Interviewer: The target is a GRAM domain-containing protein from Salinicoccus, possibly just one domain of it, and the binder is a nanobody. Both are numbered sequentially.

Target: MESKTLKVGNGNLWKGLRPIPGKLYLTETVLHHVPNFSAFHRTERTVELEDVGNVEIGTTMAYGFIPLPNEIRVTLKDGEVLKYIVNGRKKWKKAIDEAAGLTEAGLYDKSV

Starting binder: EVQLVESGGGLVQAGGSLRLSCVASGIGAGLDAMAWYRQPPGNERDWVAAIYRDITKYADSVKGRFTVSRDNAKNTLYLQMNSLEPEDTATYYCWDFLRFIWGQGTLVTVSS

Structure prediction before any mutation:
Amino acid sequence: MESKTLKVGNGNLWKGLRPIPGKLYLTETVLHHVPNFSAFHRTERTVELEDVGNVEIGTTMAYGFIPLPNEIRVTLKDGEVLKYIVNGRKKWKKAIDEAAGLTEAGLYDKSV
Amino acid sequence: EVQLVESGGGLVQAGGSLRLSCVASGIGAGLDAMAWYRQPPGNERDWVAAIYRDITKYADSVKGRFTVSRDNAKNTLYLQMNSLEPEDTATYYCWDFLRFIWGQGTLVTVSS
Repeated sequence: MESKTLKVGNGNLWKGLRPIPGKLYLTETVLHHVPNFSAFHRTERTVELEDVGNVEIGTTMAYGFIPLPNEIRVTLKDGEVLKYIVNGRKKWKKAIDEAAGLTEAGLYDKSV
Repeated sequence: EVQLVESGGGLVQAGGSLRLSCVASGIGAGLDAMAWYRQPPGNERDWVAAIYRDITKYADSVKGRFTVSRDNAKNTLYLQMNSLEPEDTATYYCWDFLRFIWGQGTLVTVSS
């Protein structure tokens, strides 16, 4: 069953020391990162919203000293942390929380 | 939109020097948070150096040989490369952290 797209925008996945520019798609069931066509690293990353534990606004220090702008941190239930740099991080956090059944104040899961 | 154009690449003998430039142009162009990466033929794009305001950091493989600097009046980021080795052969790219864009690259070939 194909899920409806709820939000799409430019988004950078920060992986190790490598920025992976691309687009971030939110559907009813997944958060999906697709690297830009010109990206030398073309591996897509798909996260099931069911696997999302929380979404936080934070600041990673790239190379130990450069604050990444507009970062959201998506922590999966298995402990993996994915860092996305998006335009409008408060709106992105809200959209993901709602689609995943979480609240902004806490990790309250609203099963639908 | 902001564009990044690298230049200054070319063929150089081992032990030689080269200075790369990255010119930022367009509305809102600025060089507050920038990095140099390089992609050796057939390999991944690797971090080389970064600058944030007045602080610079380098990958271990280039420390002591490469220097990042910038001229804000010219909106230009520089990479001074000394004591070049054949393993420095790569396409060099500048990266803008605030705007999430890559330059188009400039090729450096170091011959023995």

What is the site like?

Designer: It combines a hydrophobic loop, including target Tyr63, Phe65 and Ile66, with strand residues such as Asn12, Trp14 and Pro19. All structures and outcomes here are computed, not measured. Each trial modifies the template, the best design so far, and is compared with it.

Interviewer: What does Thr56→Ile + Leu98→Gly do?

Designer: The pair is predicted to be very helpful and becomes the template. CDR2 position 56 only grazes target Phe65, before and after, while CDR3 position 98 loses its faint touch on target Pro69. New hydrogen bonds appear elsewhere, from binder Glu44 to target His41 and from binder Arg99's backbone to target Asn12. Glycine may let CDR3 settle differently, but neither replacement is tested alone.

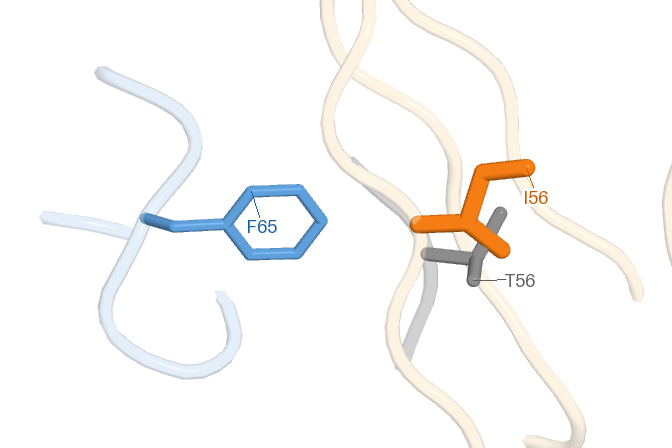
Thr56→Ile beside target Phe65, with the old side chain gray, the new one orange and target residues blue. Dashes in these pictures mark polar contacts in a single prediction; some don't hold up in repeat predictions, and the text doesn't count them.

Interviewer: And Phe97→Val + Ile101→His?

Designer: The predicted effect is strongly negative, with no reliable binding arrangement. In the template's CDR3, Phe97 nestles among target Trp14, Ala62, Tyr63, Ile66, Leu68 and Pro69, and Ile101 meets target Phe37. Valine probably cannot fill that hollow, and histidine is less hydrophobic than isoleucine.

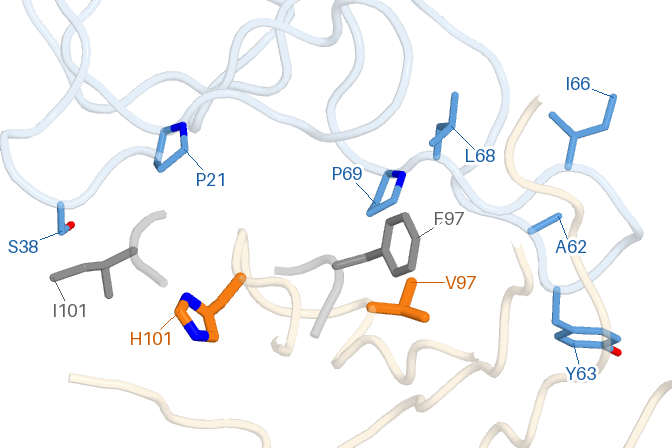
Phe97→Val + Ile101→His, with target residues including Tyr63, Ile66 and Leu68.

Interviewer: What about Trp95→Phe + Phe100→Val?

Designer: They are predicted to destabilize the complex greatly. Binder Trp95 rests on target Pro19, whereas phenylalanine merely brushes target Asn12. Binder Phe100 spans target Asn10 to Asn12 and Ile85 to Asn87; valine reaches only Asn70 and Ile85, and loses the backbone hydrogen bond to target Asn36. Shrinking both CDR3 side chains seems to shift the binder.

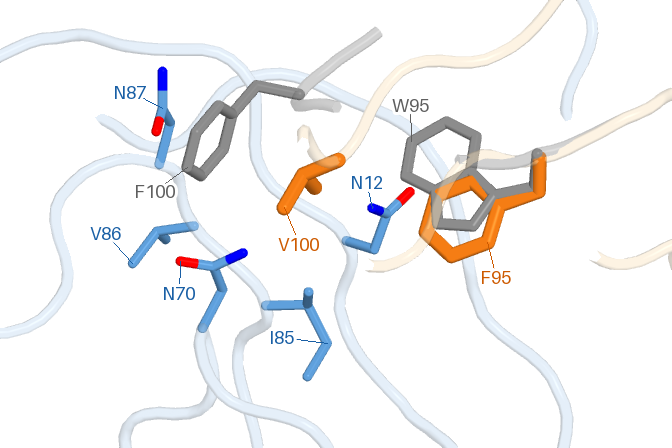
Trp95→Phe + Phe100→Val near target Asn12 and Ile85, with the old binder overlaid on the new pose.

Interviewer: How does Ile56→Tyr + Phe97→Tyr fare?

Designer: It is far less likely to bind, by the model, and no convincing complex emerges. Binder Ile56 hardly engages target Phe65, so suspicion falls on position 97. Burying a hydroxyl among hydrophobic residues can be costly, though Tyr56 may also contribute.

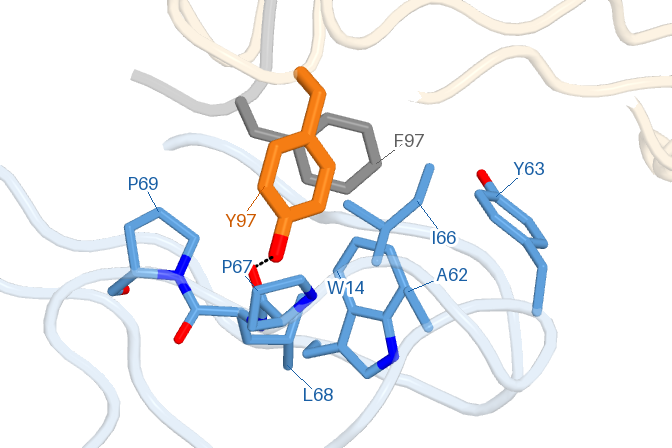
Phe97→Tyr amid target Trp14, Tyr63, Ile66 and Leu68.

Interviewer: And Met34→Ile + Trp95→Ser?

Designer: This is computed to be highly unfavorable, leaving the binder's placement uncertain. Met34, in CDR1, only skims target Ile66, but Trp95 offers target Pro19 a broad ring. Prolines stack well on aromatics, and serine has no such surface, which may explain the loss.

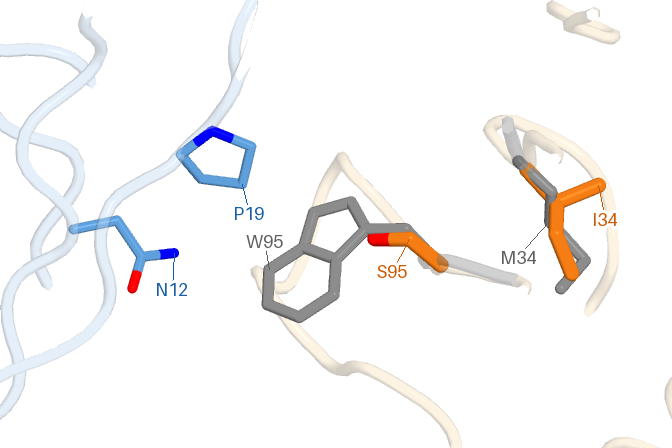
Met34→Ile + Trp95→Ser overlaid on the template's pose, with target Asn12 and Pro19.

Interviewer: What happens with Lys57→Met + Arg99→Lys?

Designer: They are predicted to be very harmful, with no dependable docking. Lys57, in CDR2, lies against target Phe65, and Arg99 bonds to target Asn12 through its backbone. Methionine removes a charge that could favor an aromatic neighbor, but these contacts leave so large a drop unexplained.

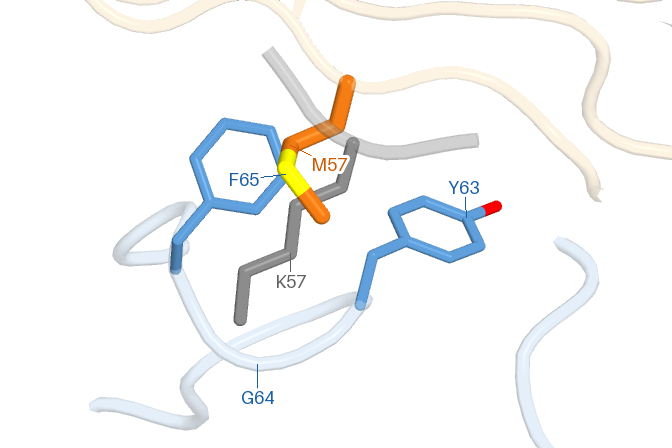
Lys57→Met with target Tyr63, Gly64 and Phe65.

Interviewer: And Tyr52→Trp + Arg99→Ile?

Designer: The pair is predicted to be harmless but no improvement, so the template stays. Tryptophan covers target Phe65, Ile66 and Pro67 as CDR2's tyrosine does, suggesting that either large aromatic fits. Binder Ile99 keeps the bond to target Asn12, which uses no side-chain atoms from position 99.

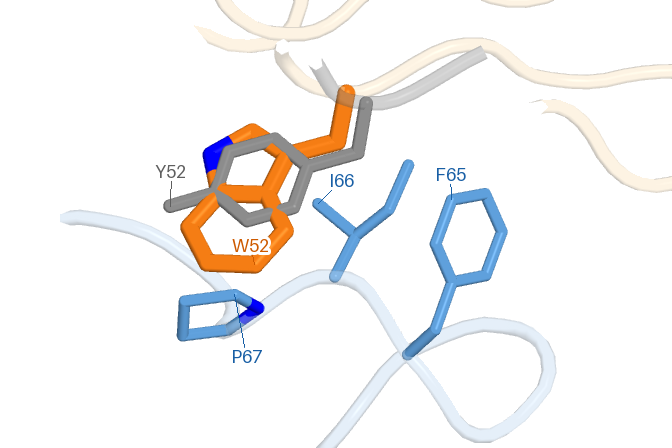
Tyr52→Trp against target Phe65, Ile66 and Pro67.

Interviewer: What of Tyr52→His + Ile101→Tyr?

Designer: The predicted effect is negative. Binder His52 keeps tyrosine's neighbors and adds a hydrogen bond to target Phe65's backbone. However, binder position 101 trades target Phe37 for glancing contacts with Pro21 and Asn36, and binder Phe97 loses target Ala62 and Pro69. The new bond apparently cannot repay the lost packing.

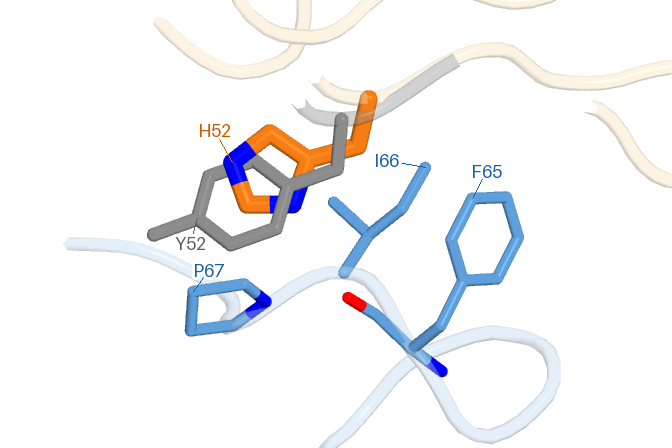
Tyr52→His beside target Phe65, Ile66 and Pro67.

Interviewer: How about Ile51→Gly + Tyr52→Pro?

Designer: The binder is much less likely to bind, by the model, and finds no trustworthy position. Its Ile51 contributes little directly, but proline removes the ring covering target Phe65, Ile66 and Pro67. Glycine beside proline could also reshape CDR2.

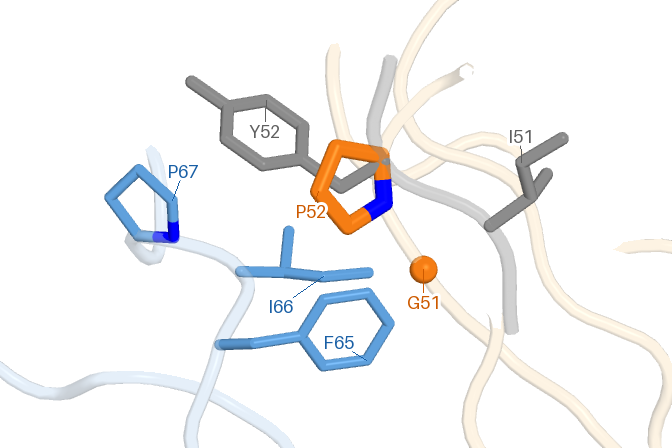
Ile51→Gly + Tyr52→Pro overlaid on the template's pose, with target Phe65, Ile66 and Pro67.

Interviewer: And Ile51→Ala + Arg99→Ser?

Designer: This is predicted to stabilize the complex, and both replacements enter the template. Binder position 51 still grazes target Phe65 and Ile66, and binder Ser99 retains the backbone bond to target Asn12. The unchanged contacts offer no explanation; perhaps these smaller side chains help the loops sit comfortably.

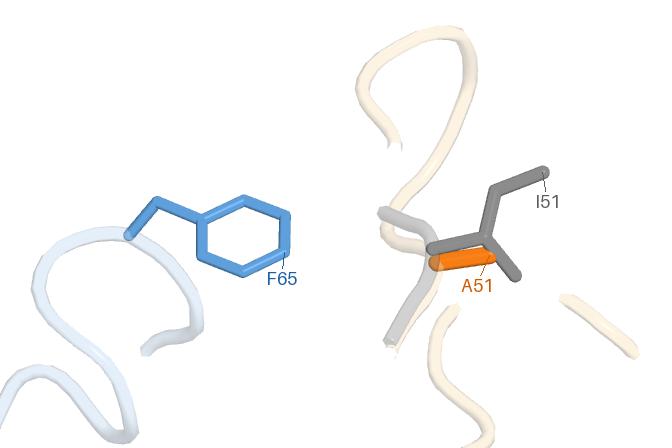
Ile51→Ala near target Phe65.

Interviewer: What does Ala51→Ile + Ser99→Asn do?

Designer: It is computed to be very unfavorable. Binder Ile51 touches the target loop as lightly as alanine does, while Asn99 loses the bond to target Asn12. Binder Ala35 also leaves target Tyr63. This design differs from the previous template only at position 99 and seems to fall below it too, casting suspicion on asparagine.

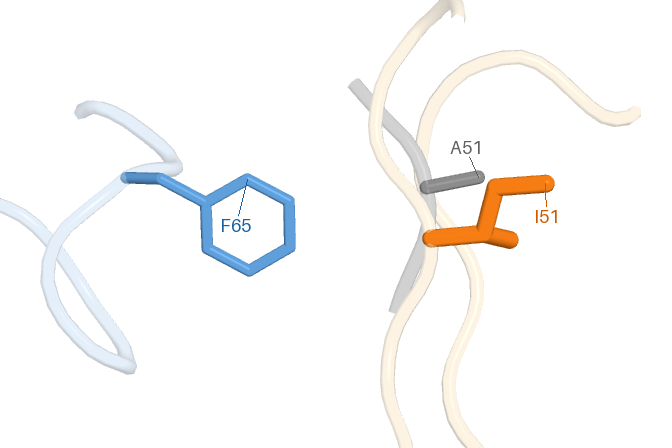
Ala51→Ile near target Phe65.

Interviewer: And Ala33→Leu + Tyr52→His?

Designer: They are predicted to destabilize the complex severely. In CDR1, leucine meets target Ile66 just as alanine does. Binder His52 gives up target Pro67 and this time makes no hydrogen bond, while binder Phe97 loses target Ala62. Leucine may crowd the loop, or histidine may cover it too thinly.

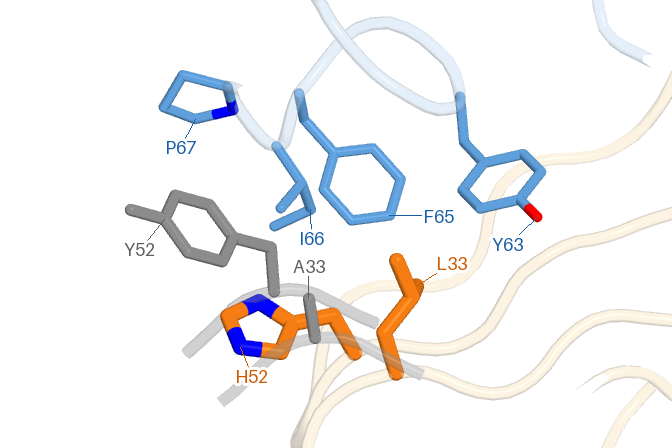
Ala33→Leu + Tyr52→His with target Tyr63, Phe65, Ile66 and Pro67.

Interviewer: What about Ala35→Thr + Ala51→Val?

Designer: The pair is predicted to be harmful. Binder Thr35 keeps alanine's contact with target Tyr63, and Val51 stays marginal, but binder Phe97 loses Tyr63. The added branched bulk may nudge that target ring away.

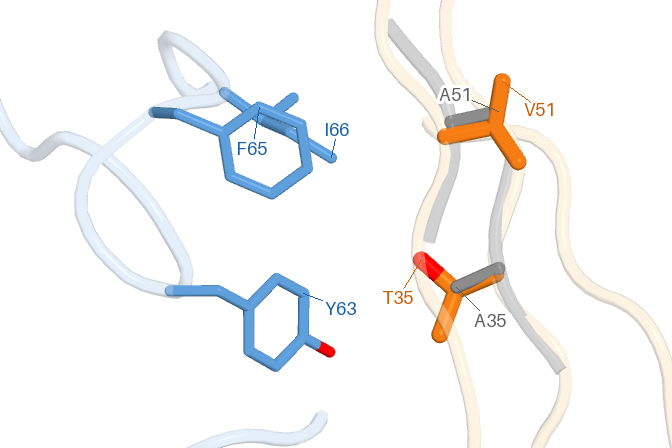
Ala35→Thr + Ala51→Val with target Tyr63, Phe65 and Ile66.

Interviewer: And Ala50→Thr + Ala51→Ile?

Designer: The predicted effect is negative. In CDR2, Thr50 adds target Ile66 to alanine's partners, Tyr63 and Phe65, while Ile51 makes no lasting contact. Binder Lys57 gains a hydrogen bond to Tyr63's backbone, but binder Ala35 loses Tyr63 and binder Phe97 loses target Ala62. Extra bulk may again displace the target loop.

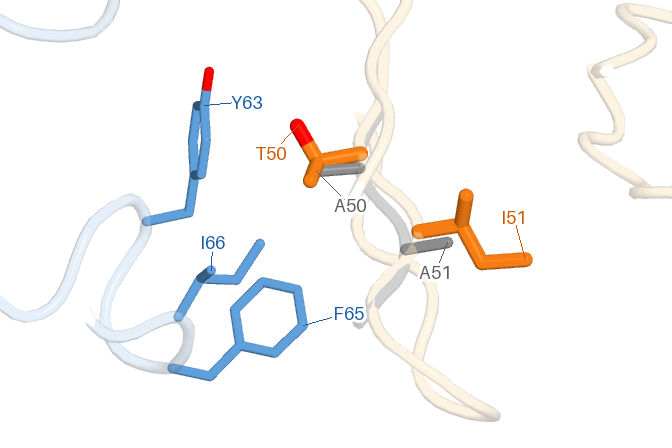
Ala50→Thr + Ala51→Ile with target Tyr63, Phe65 and Ile66.

Interviewer: How does Phe100→Tyr + Ile101→Val fare?

Designer: It is computed to be unfavorable. Binder Tyr100 keeps most of phenylalanine's contacts and hydrogen-bonds to target Asn87, but loses Val86. Binder Val101 leaves target Phe37, only brushing Pro21, Asn36 and Ser38. Again, a polar gain appears not to offset lost hydrophobic contact.

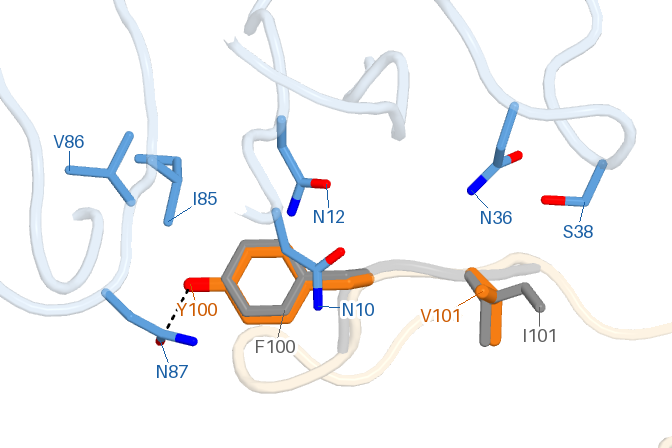
Phe100→Tyr + Ile101→Val with target residues including Asn12, Ile85, Val86 and Asn87.

Interviewer: And Phe97→Gly + Phe100→Tyr?

Designer: This is predicted to be very harmful, with no credible complex. Binder Tyr100 still permits docking in the preceding trial, so the likelier cause is Gly97, which leaves nothing to fill the hollow lined by target Trp14, Tyr63 and Leu68.

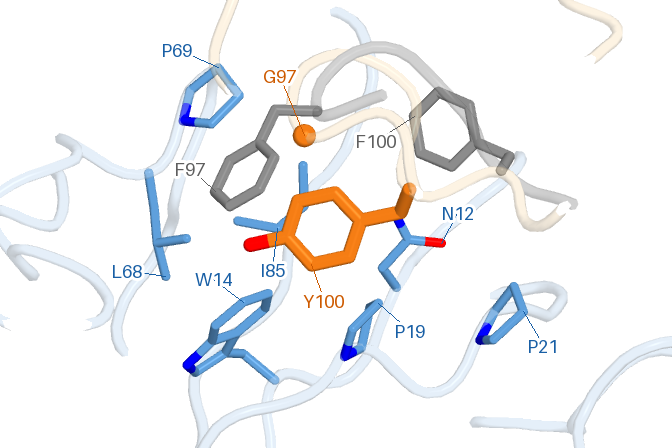
Phe97→Gly + Phe100→Tyr overlaid on the template's pose, with target residues including Trp14, Leu68 and Ile85.

Interviewer: Which design comes out best?

Designer: The one carrying Ile51→Ala + Thr56→Ile + Leu98→Gly + Arg99→Ser. It is predicted to be far more likely to bind than the start, with a confidently modelled interface.

Final binder: EVQLVESGGGLVQAGGSLRLSCVASGIGAGLDAMAWYRQPPGNERDWVAAAYRDIIKYADSVKGRFTVSRDNAKNTLYLQMNSLEPEDTATYYCWDFGSFIWGQGTLVTVSS

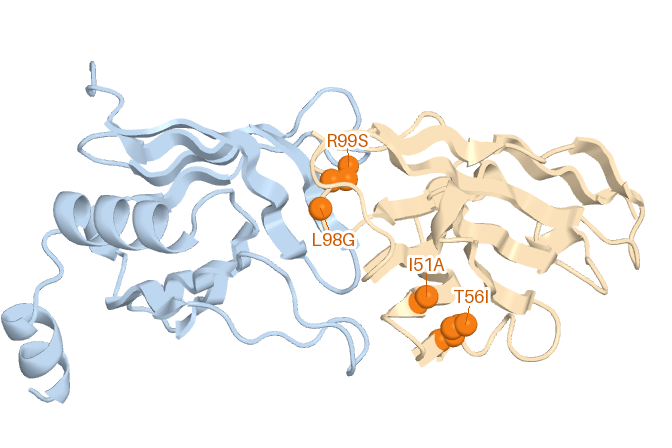
The final complex, with the target pale blue, the binder pale orange and side chains differing from the start as orange spheres.

Interviewer: What does this target want from a binder?

Designer: The predictions favor large aromatics on the binder: Phe97 in the hydrophobic hollow, Phe100 across target Asn12 and Ile85, Trp95 on target Pro19, and tyrosine or tryptophan at 52 over target Phe65 to Pro67. Binder Ile101 supplies contact with target Phe37, and Lys57 with target Phe65.

The framework participates too, though no trial varies it. Binder Tyr37 hydrogen-bonds to target Tyr63 and Leu17's backbone, Glu44 forms a salt bridge with target Arg18, and Trp47 and Trp102 add hydrophobic contact.

Around these, the predictions favor small binder residues: alanine at 33, 35, 50 and 51, glycine at 98, and serine at 99 with its backbone bonded to target Asn12. Since every trial pairs replacements, these individual preferences are inferences. They argue against shrinking the aromatics, adding a hydroxyl at 97, crowding the target's Tyr63 loop, or trading hydrophobic packing for an extra hydrogen bond.